# Side-chain preferences of a nanobody against a nitrile hydratase domain protein

The nanobody covers one face of a helix, the adjacent β-strand and nearby loop residues, a surface that combines small, polar and acidic side chains with hydrophobic ones. This surface belongs to a bacterial nitrile hydratase alpha/thiocyanate hydrolase gamma domain-containing protein, of which the sequence below may be a single domain.

Target: MARKPTTASQRELLESTLSNLSALIQQWVPQAEVEITFEQYEDEDAHIYIFPPPTLTEEEVERLELRVGEHCNDILLDTGLFIVCAVRN

Starting nanobody: EVQLLESGGGEVQPGGSLRLSCAASGFTSGFDEMSWYRQAPGKQREWVSYIDGSGTTDYAESVKGRFTISRDNAKNTLYLQMSSLRAEDTAVYYCAKLVVNPLGRLSLRVHNVWGQGTLVTVKP

This is the structural model for those sequences.
């Protein structure tokens, strides 16, 4: 979808989507912190950065990255919202 | 600042019931989601149940059909009704509220605020 100004209904959809995604991340990794930024580099609607607790192993972090990436792709296909997710230290 | 205080834990026989409460105080803007988590000794904290601002609920598979989450918005209190309790339900139970704080002009931090926890012990 081409980049366009966010309407009121699309803003509401973005906010609810980010809220639900943030809740899912916390369900998966209860002590993770999440940062959301709306600074755009290309066509993305938002970035989500996930800061896992230090108790997660490298394997658990990799699984989290894959799980979040799959979920963000599903969001894009289902809603058209382009949310970029990354796990950070 | 949001503060959460769990109560209602205790010892119970297998098959028994308990009702946990979580009194919330303070006000924040942001997401309206609240949850229960639990942590057994030596294990990682795990999600148990979730309720959003619209009243939509969800449960971990291990507790589905046995636990019921609810909220009384007038009292700012979250509840977890537990029934058919099993030994594997023994844990410290925490309530959590998803909190959103400004981090910058275009950035938000989202994290759980946790209570101190209440211990549930299901005796053999």
């Amino acid at each position: 979808m081409a980049r366009k100004p966010t309407t009121a209904s699309q803003r509401e959809l973005l906010e609810s989507t980010l809220s639900n995604l943030s809740a899912l991340i916390q369900q998966w990794v209860p002590q993770a912190e999440v940062e959301i930024t709306f600074e755009q580099y290309e066509d993305e609607d938002a970035h989500i950065y996930i800061f896992p607790p230090p108790t997660l192993t490298e394997e658990e972090v990799e699984r989290l990255e894959l799980r979040v990436g799959e979920h963000c792709n599903d969001i894009l296909l289902d809603t058209g919202l382009f949310i970029v997710c990354a796990v950070r230290n | 600042e949001v503060q959460l205080l769990e109560s209602g834990g205790g010892e119970v026989q297998p098959g028994g019931s308990l009702r946990l409460s979580c009194a919330a105080s303070g006000f924040t803007s942001g997401f309206d989601e609240m949850s229960w988590y639990r942590q057994a000794p030596g294990k990682q904290r795990e999600w148990v149940s979730y309720i959003d601002g619209s009243g939509t609920t969800d449960y971990a598979e291990s507790v589905k059909g046995r636990f019921t989450i609810s909220r009384d918005n007038a009292k700012n209190t979250l509840y977890l009704q537990m029934s058919s309790l099993r030994a594997e339900d023994t844990a410290v139970y925490y309530c959590a509220k998803l909190v959103v704080n400004p981090l910058g002009r275009l950035s938000l931090r989202v994290h759980n605020v946790w209570g101190q926890g209440t211990l549930v012990t299901v005796k053999p």

Numbering is sequential along each chain and follows no antibody scheme. All structures and outcomes here come from computational prediction, and no affinity has been measured.

Initially, the binder's CDR3 loop pairs backbone to backbone with target Val34, Ile36 and Phe38, while CDR1 and framework residues meet the helix. Each step makes one or more swaps in the template, the best design up to that point.

## 1. E33I

Binder Glu33, in CDR1, hydrogen-bonds to Ser19 on the target helix. With isoleucine in its place the modelled interface improves, and this design becomes the template. Ile33 rests against target Ser19 and Ala23, and binder Phe31 gains contact with target Leu18. These small helix residues probably suit a compact nonpolar partner better than a charge that is costly to bury.

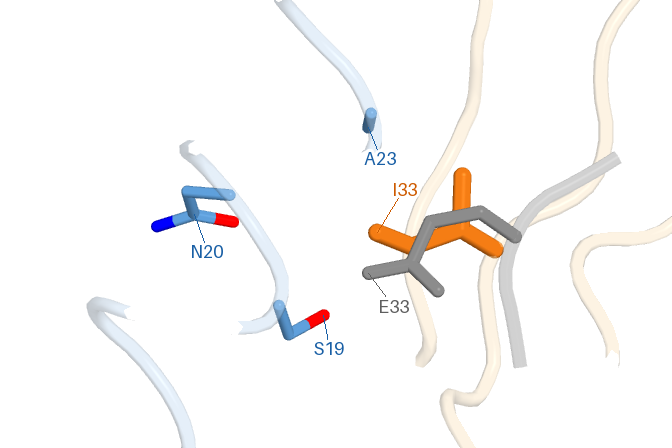
E33I beside target Ser19, Asn20 and Ala23, with the old side chain gray, the new one orange and target residues blue. These views use one predicted model apiece and draw its polar contacts as dashes; the description keeps to bonds found in a majority of the models.

## 2. F31S and L108Y

In CDR1, Phe31 covers target Leu18, Ser19 and Ser22; in CDR3, Leu108 pairs with the target's Ile36 backbone and touches its Phe38. The double swap scores level with the template, which stays. Ser31 makes no lasting contact, whereas Tyr108 keeps leucine's interactions and adds packing against target Ile36. A loss and a gain may cancel.

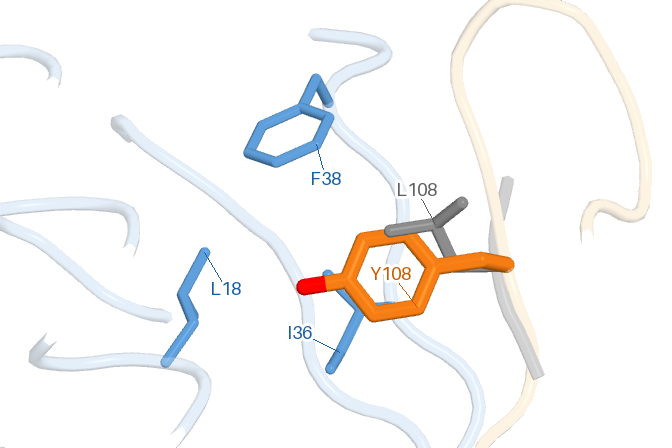
L108Y with target Leu18, Ile36 and Phe38.

## 3. Y50P and L98V

Tyr50 in CDR2 only grazes target Gln27, while Leu98 in CDR3 lies against target Ser22 and Ala23. Swapping both is expected to reduce affinity, so neither change is kept. Pro50 remains marginal, and Val98 loses both helix contacts, merely brushing target Gln26. Valine may be too short, although proline could also distort the binder's backbone.

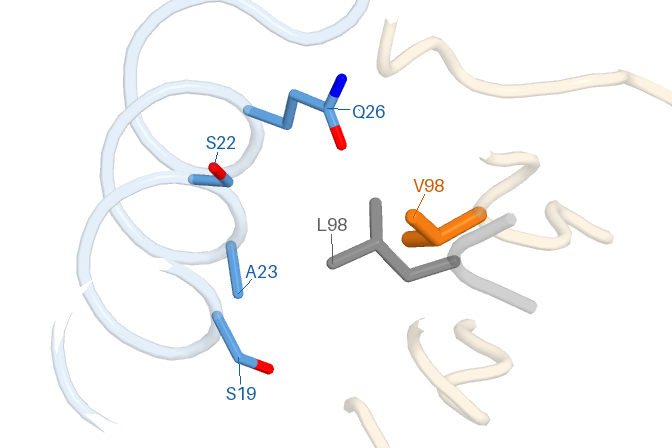
L98V with target Ser19, Ser22, Ala23 and Gln26.

## 4. G30R, S107T and H111R

Gly30 in CDR1 has no stable partner; in CDR3, Ser107 hydrogen-bonds to target Thr37 and His111 skims target Gln26. The variant is predicted to bind more tightly, and all three swaps enter the template. Arg30 forms a salt bridge with target Glu15, Thr107 preserves the hydrogen bond, and Arg111 leans on target Glu33. Positive charge plausibly complements these acidic residues, but the individual contributions are unresolved.

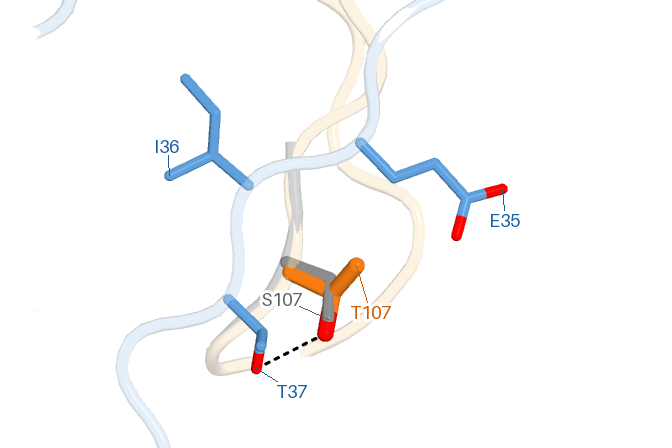
S107T with target Glu35, Ile36 and Thr37.

## 5. I33N

Asparagine replaces binder Ile33, which contacts target Ser19 and Ala23. The result scores below the template and is dropped. Asn33 hydrogen-bonds to target Ser19 and Asn20 and still touches Ala23, while binder Phe31 loses target Ser22. The new bonds apparently fail to repay the cost of taking a polar group out of water.

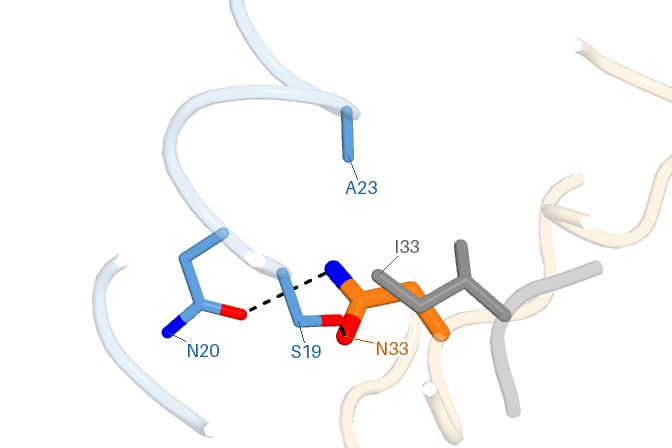
I33N with target Ser19, Asn20 and Ala23.

## 6. I33L and T107A

This step alters both binder Ile33, on target Ser19 and Ala23, and binder Thr107, hydrogen-bonded to target Thr37. The modelled interface deteriorates sharply, and the template stands. Leu33 shifts to target Asn20 and Ala23. Ala107 has no hydroxyl to offer target Thr37, and binder Leu106 loses its backbone bond to that residue too. Disturbing helix and strand together may explain the size of the decline.

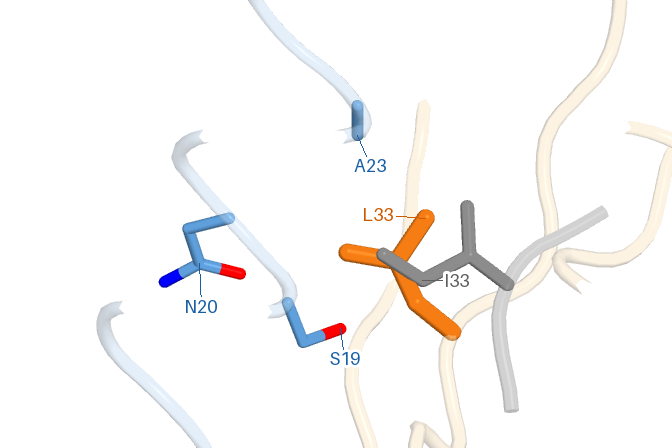
I33L with target Ser19, Asn20 and Ala23.

## 7. R109V

Arg109 in CDR3, salt-bridged to target Glu35, becomes valine. Predicted binding is essentially unchanged, and the template retains arginine. Val109 touches target Glu33 instead, and a few packing contacts lapse elsewhere. The bridge seems dispensable, perhaps because water competes for both charges.

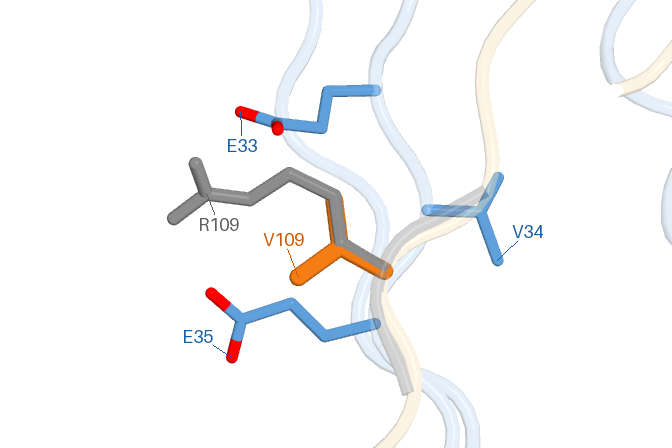
R109V with target Glu33, Val34 and Glu35.

## 8. F31H, I33T and L103Y

Binder Phe31 now spans target Glu15, Leu18, Ser19, Ser22 and Ile36, with binder Ile33 beside it on the helix; Leu103 in CDR3 touches target Glu35. The triple swap scores far below the template and is discarded. Neither His31 nor Thr33 holds a contact, Tyr103 scarcely reaches Glu35, and binder Arg30 loses its salt bridge. A more polar CDR1 probably releases the helix, though no single swap can be blamed.

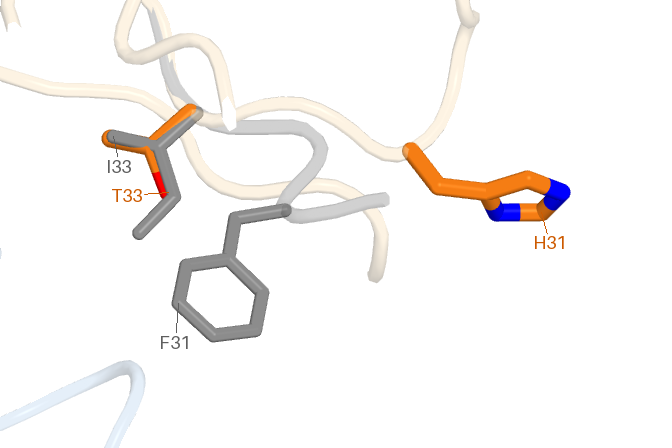
F31H and I33T, with the old binder laid onto the new pose.

## 9. N101T and G104S

Neither Asn101 nor Gly104, both in CDR3, consistently touches the target. Together the swaps are expected to enhance affinity, and both pass into the template. Thr101 and Ser104 also lack stable partners, so contacts do not explain the gain. An effect on loop shape or flexibility is possible.

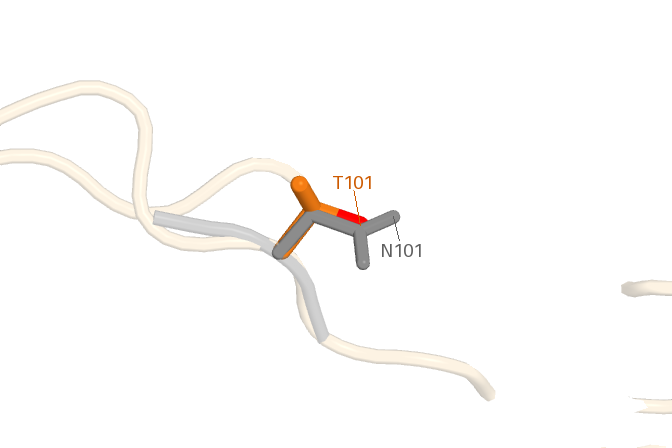
N101T, with no target residue close enough to draw.

## 10. R30G and T107S

Two binder residues revert: Arg30, bridged to target Glu15, and Thr107, which both hydrogen-bonds to and presses against target Thr37. This design is predicted to bind more weakly and is set aside. The salt bridge disappears, binder Phe31 also leaves Glu15, and Ser107 touches Thr37 without the hydrogen bond. At least one of the original swaps therefore seems to contribute even with binder Arg111 present.

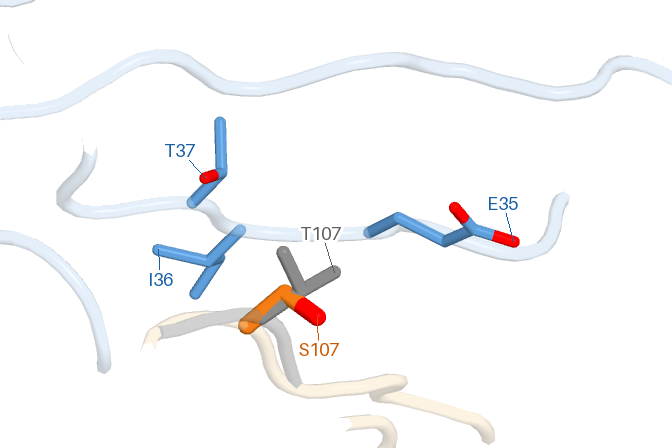
T107S with target Glu35, Ile36 and Thr37.

## 11. D58N

Asp58 in CDR2, which makes no persistent target contact, becomes its neutral amide. The design scores about the same, leaving the template unaltered. Asn58 is equally unengaged, suggesting that this charge matters little.

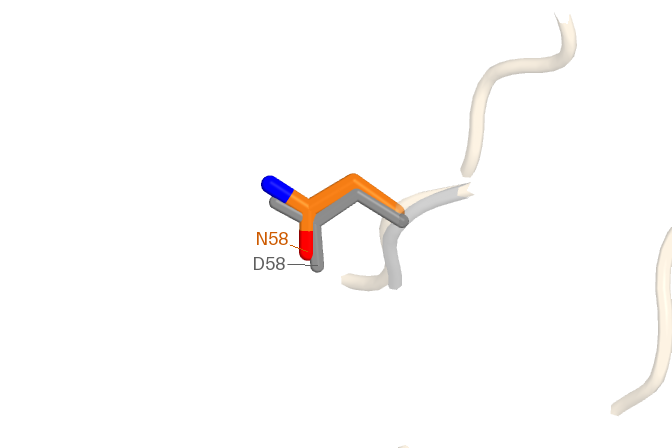
D58N, with no target residue near enough to show.

## 12. R30D and I33F

Binder Arg30, paired with target Glu15, reverses charge, while binder Ile33, over target Ser19 and Ala23, becomes aromatic. The modelled interface deteriorates, and neither swap is retained. Asp30 finds no partner and may be repelled by Glu15. Phe33 adds target Asn20 to its contacts, but binder Phe31 loses target Glu15 and Ser22, possibly through crowding.

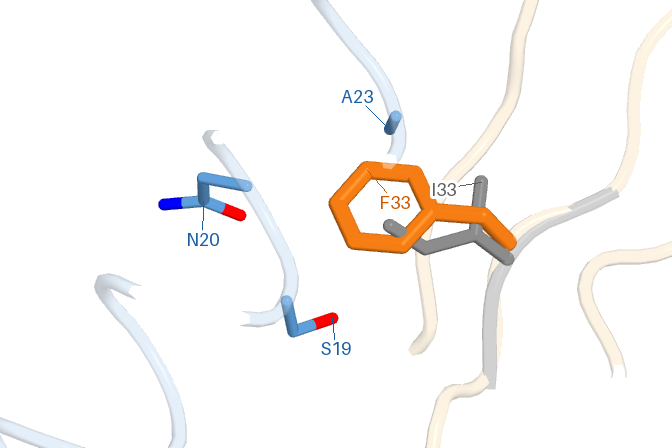
I33F with target Ser19, Asn20 and Ala23.

## 13. L108F and N112T

In CDR3, Leu108 engages the target's Ile36 backbone and Phe38, and Asn112 lies against target Gln26 and hydrogen-bonds to it. Replacing both is expected to reduce affinity greatly, so the template stays. Phe108 keeps the same partners, whereas Thr112 retains only the hydrogen bond. Binder Tyr37 also loses packing against Gln26, and binder Phe31 against target Ser22. A looser fit along the helix is a plausible cause.

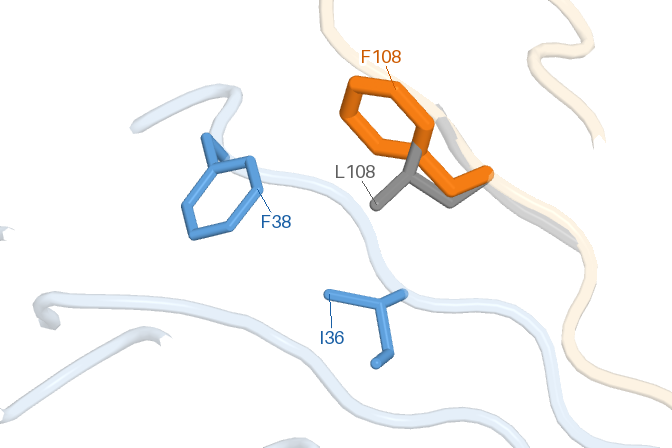
L108F with target Ile36 and Phe38.

## 14. L103R and L108I

Two CDR3 leucines change: Leu103, next to target Glu35, and Leu108, at target Ile36 and Phe38. Expected affinity hardly moves, and the template is kept. Arg103 forms a salt bridge with Glu35 and Ile108 adds packing against Ile36, but binder Ile33, Tyr37 and Val110 all shed some contact. As in step 7, a bridge to Glu35 appears to offer little net benefit.

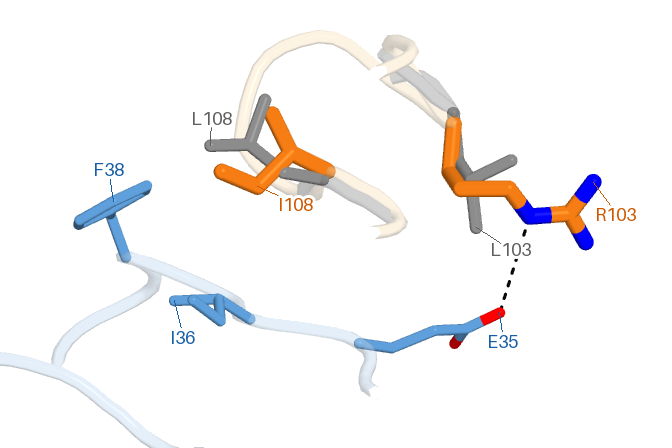
L108I and L103R with target Glu35, Ile36 and Phe38.

## 15. L98K, T107A and R111H

Binder Leu98 sits on target Ser22, Ala23 and Gln26, while binder Thr107 and Arg111 meet target Thr37 and Glu33, respectively. Scoring far below the template, the variant is not carried forward. It cannot be placed reliably on the target, so its contacts are unknown. Burying lysine against the helix and removing the threonine hydroxyl could both contribute.

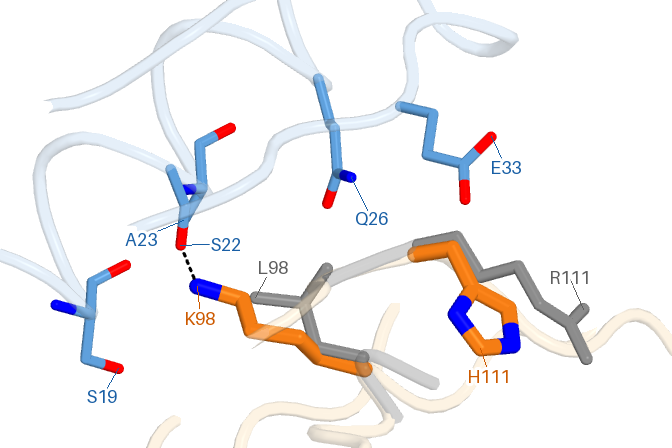
L98K and R111H with target Ser19, Ser22, Ala23, Gln26 and Glu33.

## 16. R30V and V110T

Binder Arg30 pairs with target Glu15; Val110 in CDR3 bonds to the target's Val34 backbone and nestles against its Val34 and Ile36. The double swap is predicted to bind much more weakly and is rejected. Val30 makes no stable contact, Thr110 keeps only the backbone bond, and binder Phe31 loses target Glu15 and Ser22. Losing the salt bridge probably compounds the cost of a hydroxyl in a hydrophobic patch.

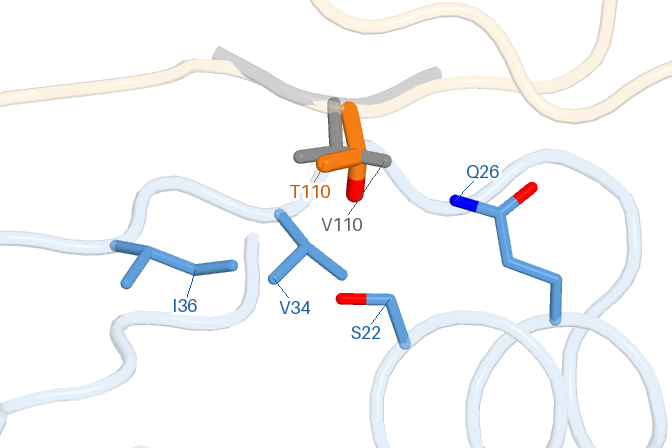
V110T with target Ser22, Gln26, Val34 and Ile36.

## The resulting design and what the predictions favor

The best design is the template from step 9, carrying G30R, E33I, N101T, G104S, S107T and H111R. It scores far above the starting nanobody, and its interface is predicted with confidence.

Final nanobody: EVQLLESGGGEVQPGGSLRLSCAASGFTSRFDIMSWYRQAPGKQREWVSYIDGSGTTDYAESVKGRFTISRDNAKNTLYLQMSSLRAEDTAVYYCAKLVVTPLSRLTLRVRNVWGQGTLVTVKP

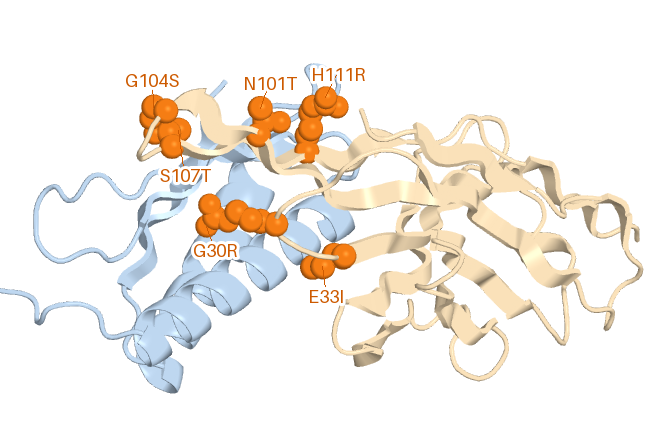
The final complex, with the target pale blue, the binder pale orange and side chains that differ from the start as orange spheres.

Against the target helix, the predictions favor nonpolar binder residues: Phe31, Leu98 and, most clearly, Ile33, which outperforms glutamate and asparagine in single swaps. Binder Arg30 supplies a positive charge beside target Glu15. Binder Asn112 and framework Tyr37 hold target Gln26, while framework Trp47 covers target Gln27, and framework Arg45 and Trp114 meet target Pro30.

Along the strand, they favor backbone pairing through binder positions 106, 108 and 110, with threonine at 107 facing target Thr37 and hydrophobic valine at 110. Binder Arg111, Thr101 and Ser104 are supported only in combination with other swaps, and binder positions 58 and 109 tolerate the replacements tried.

The designs that fare worse suggest avoiding polar residues at the binder's hydrophobic contacts, a shorter side chain at 98, alanine at 107 and loss of the positive charge at 30, although most of this evidence comes from combined swaps. On this surface, an added hydrogen bond or salt bridge is predicted to achieve little when close packing is lost along the way.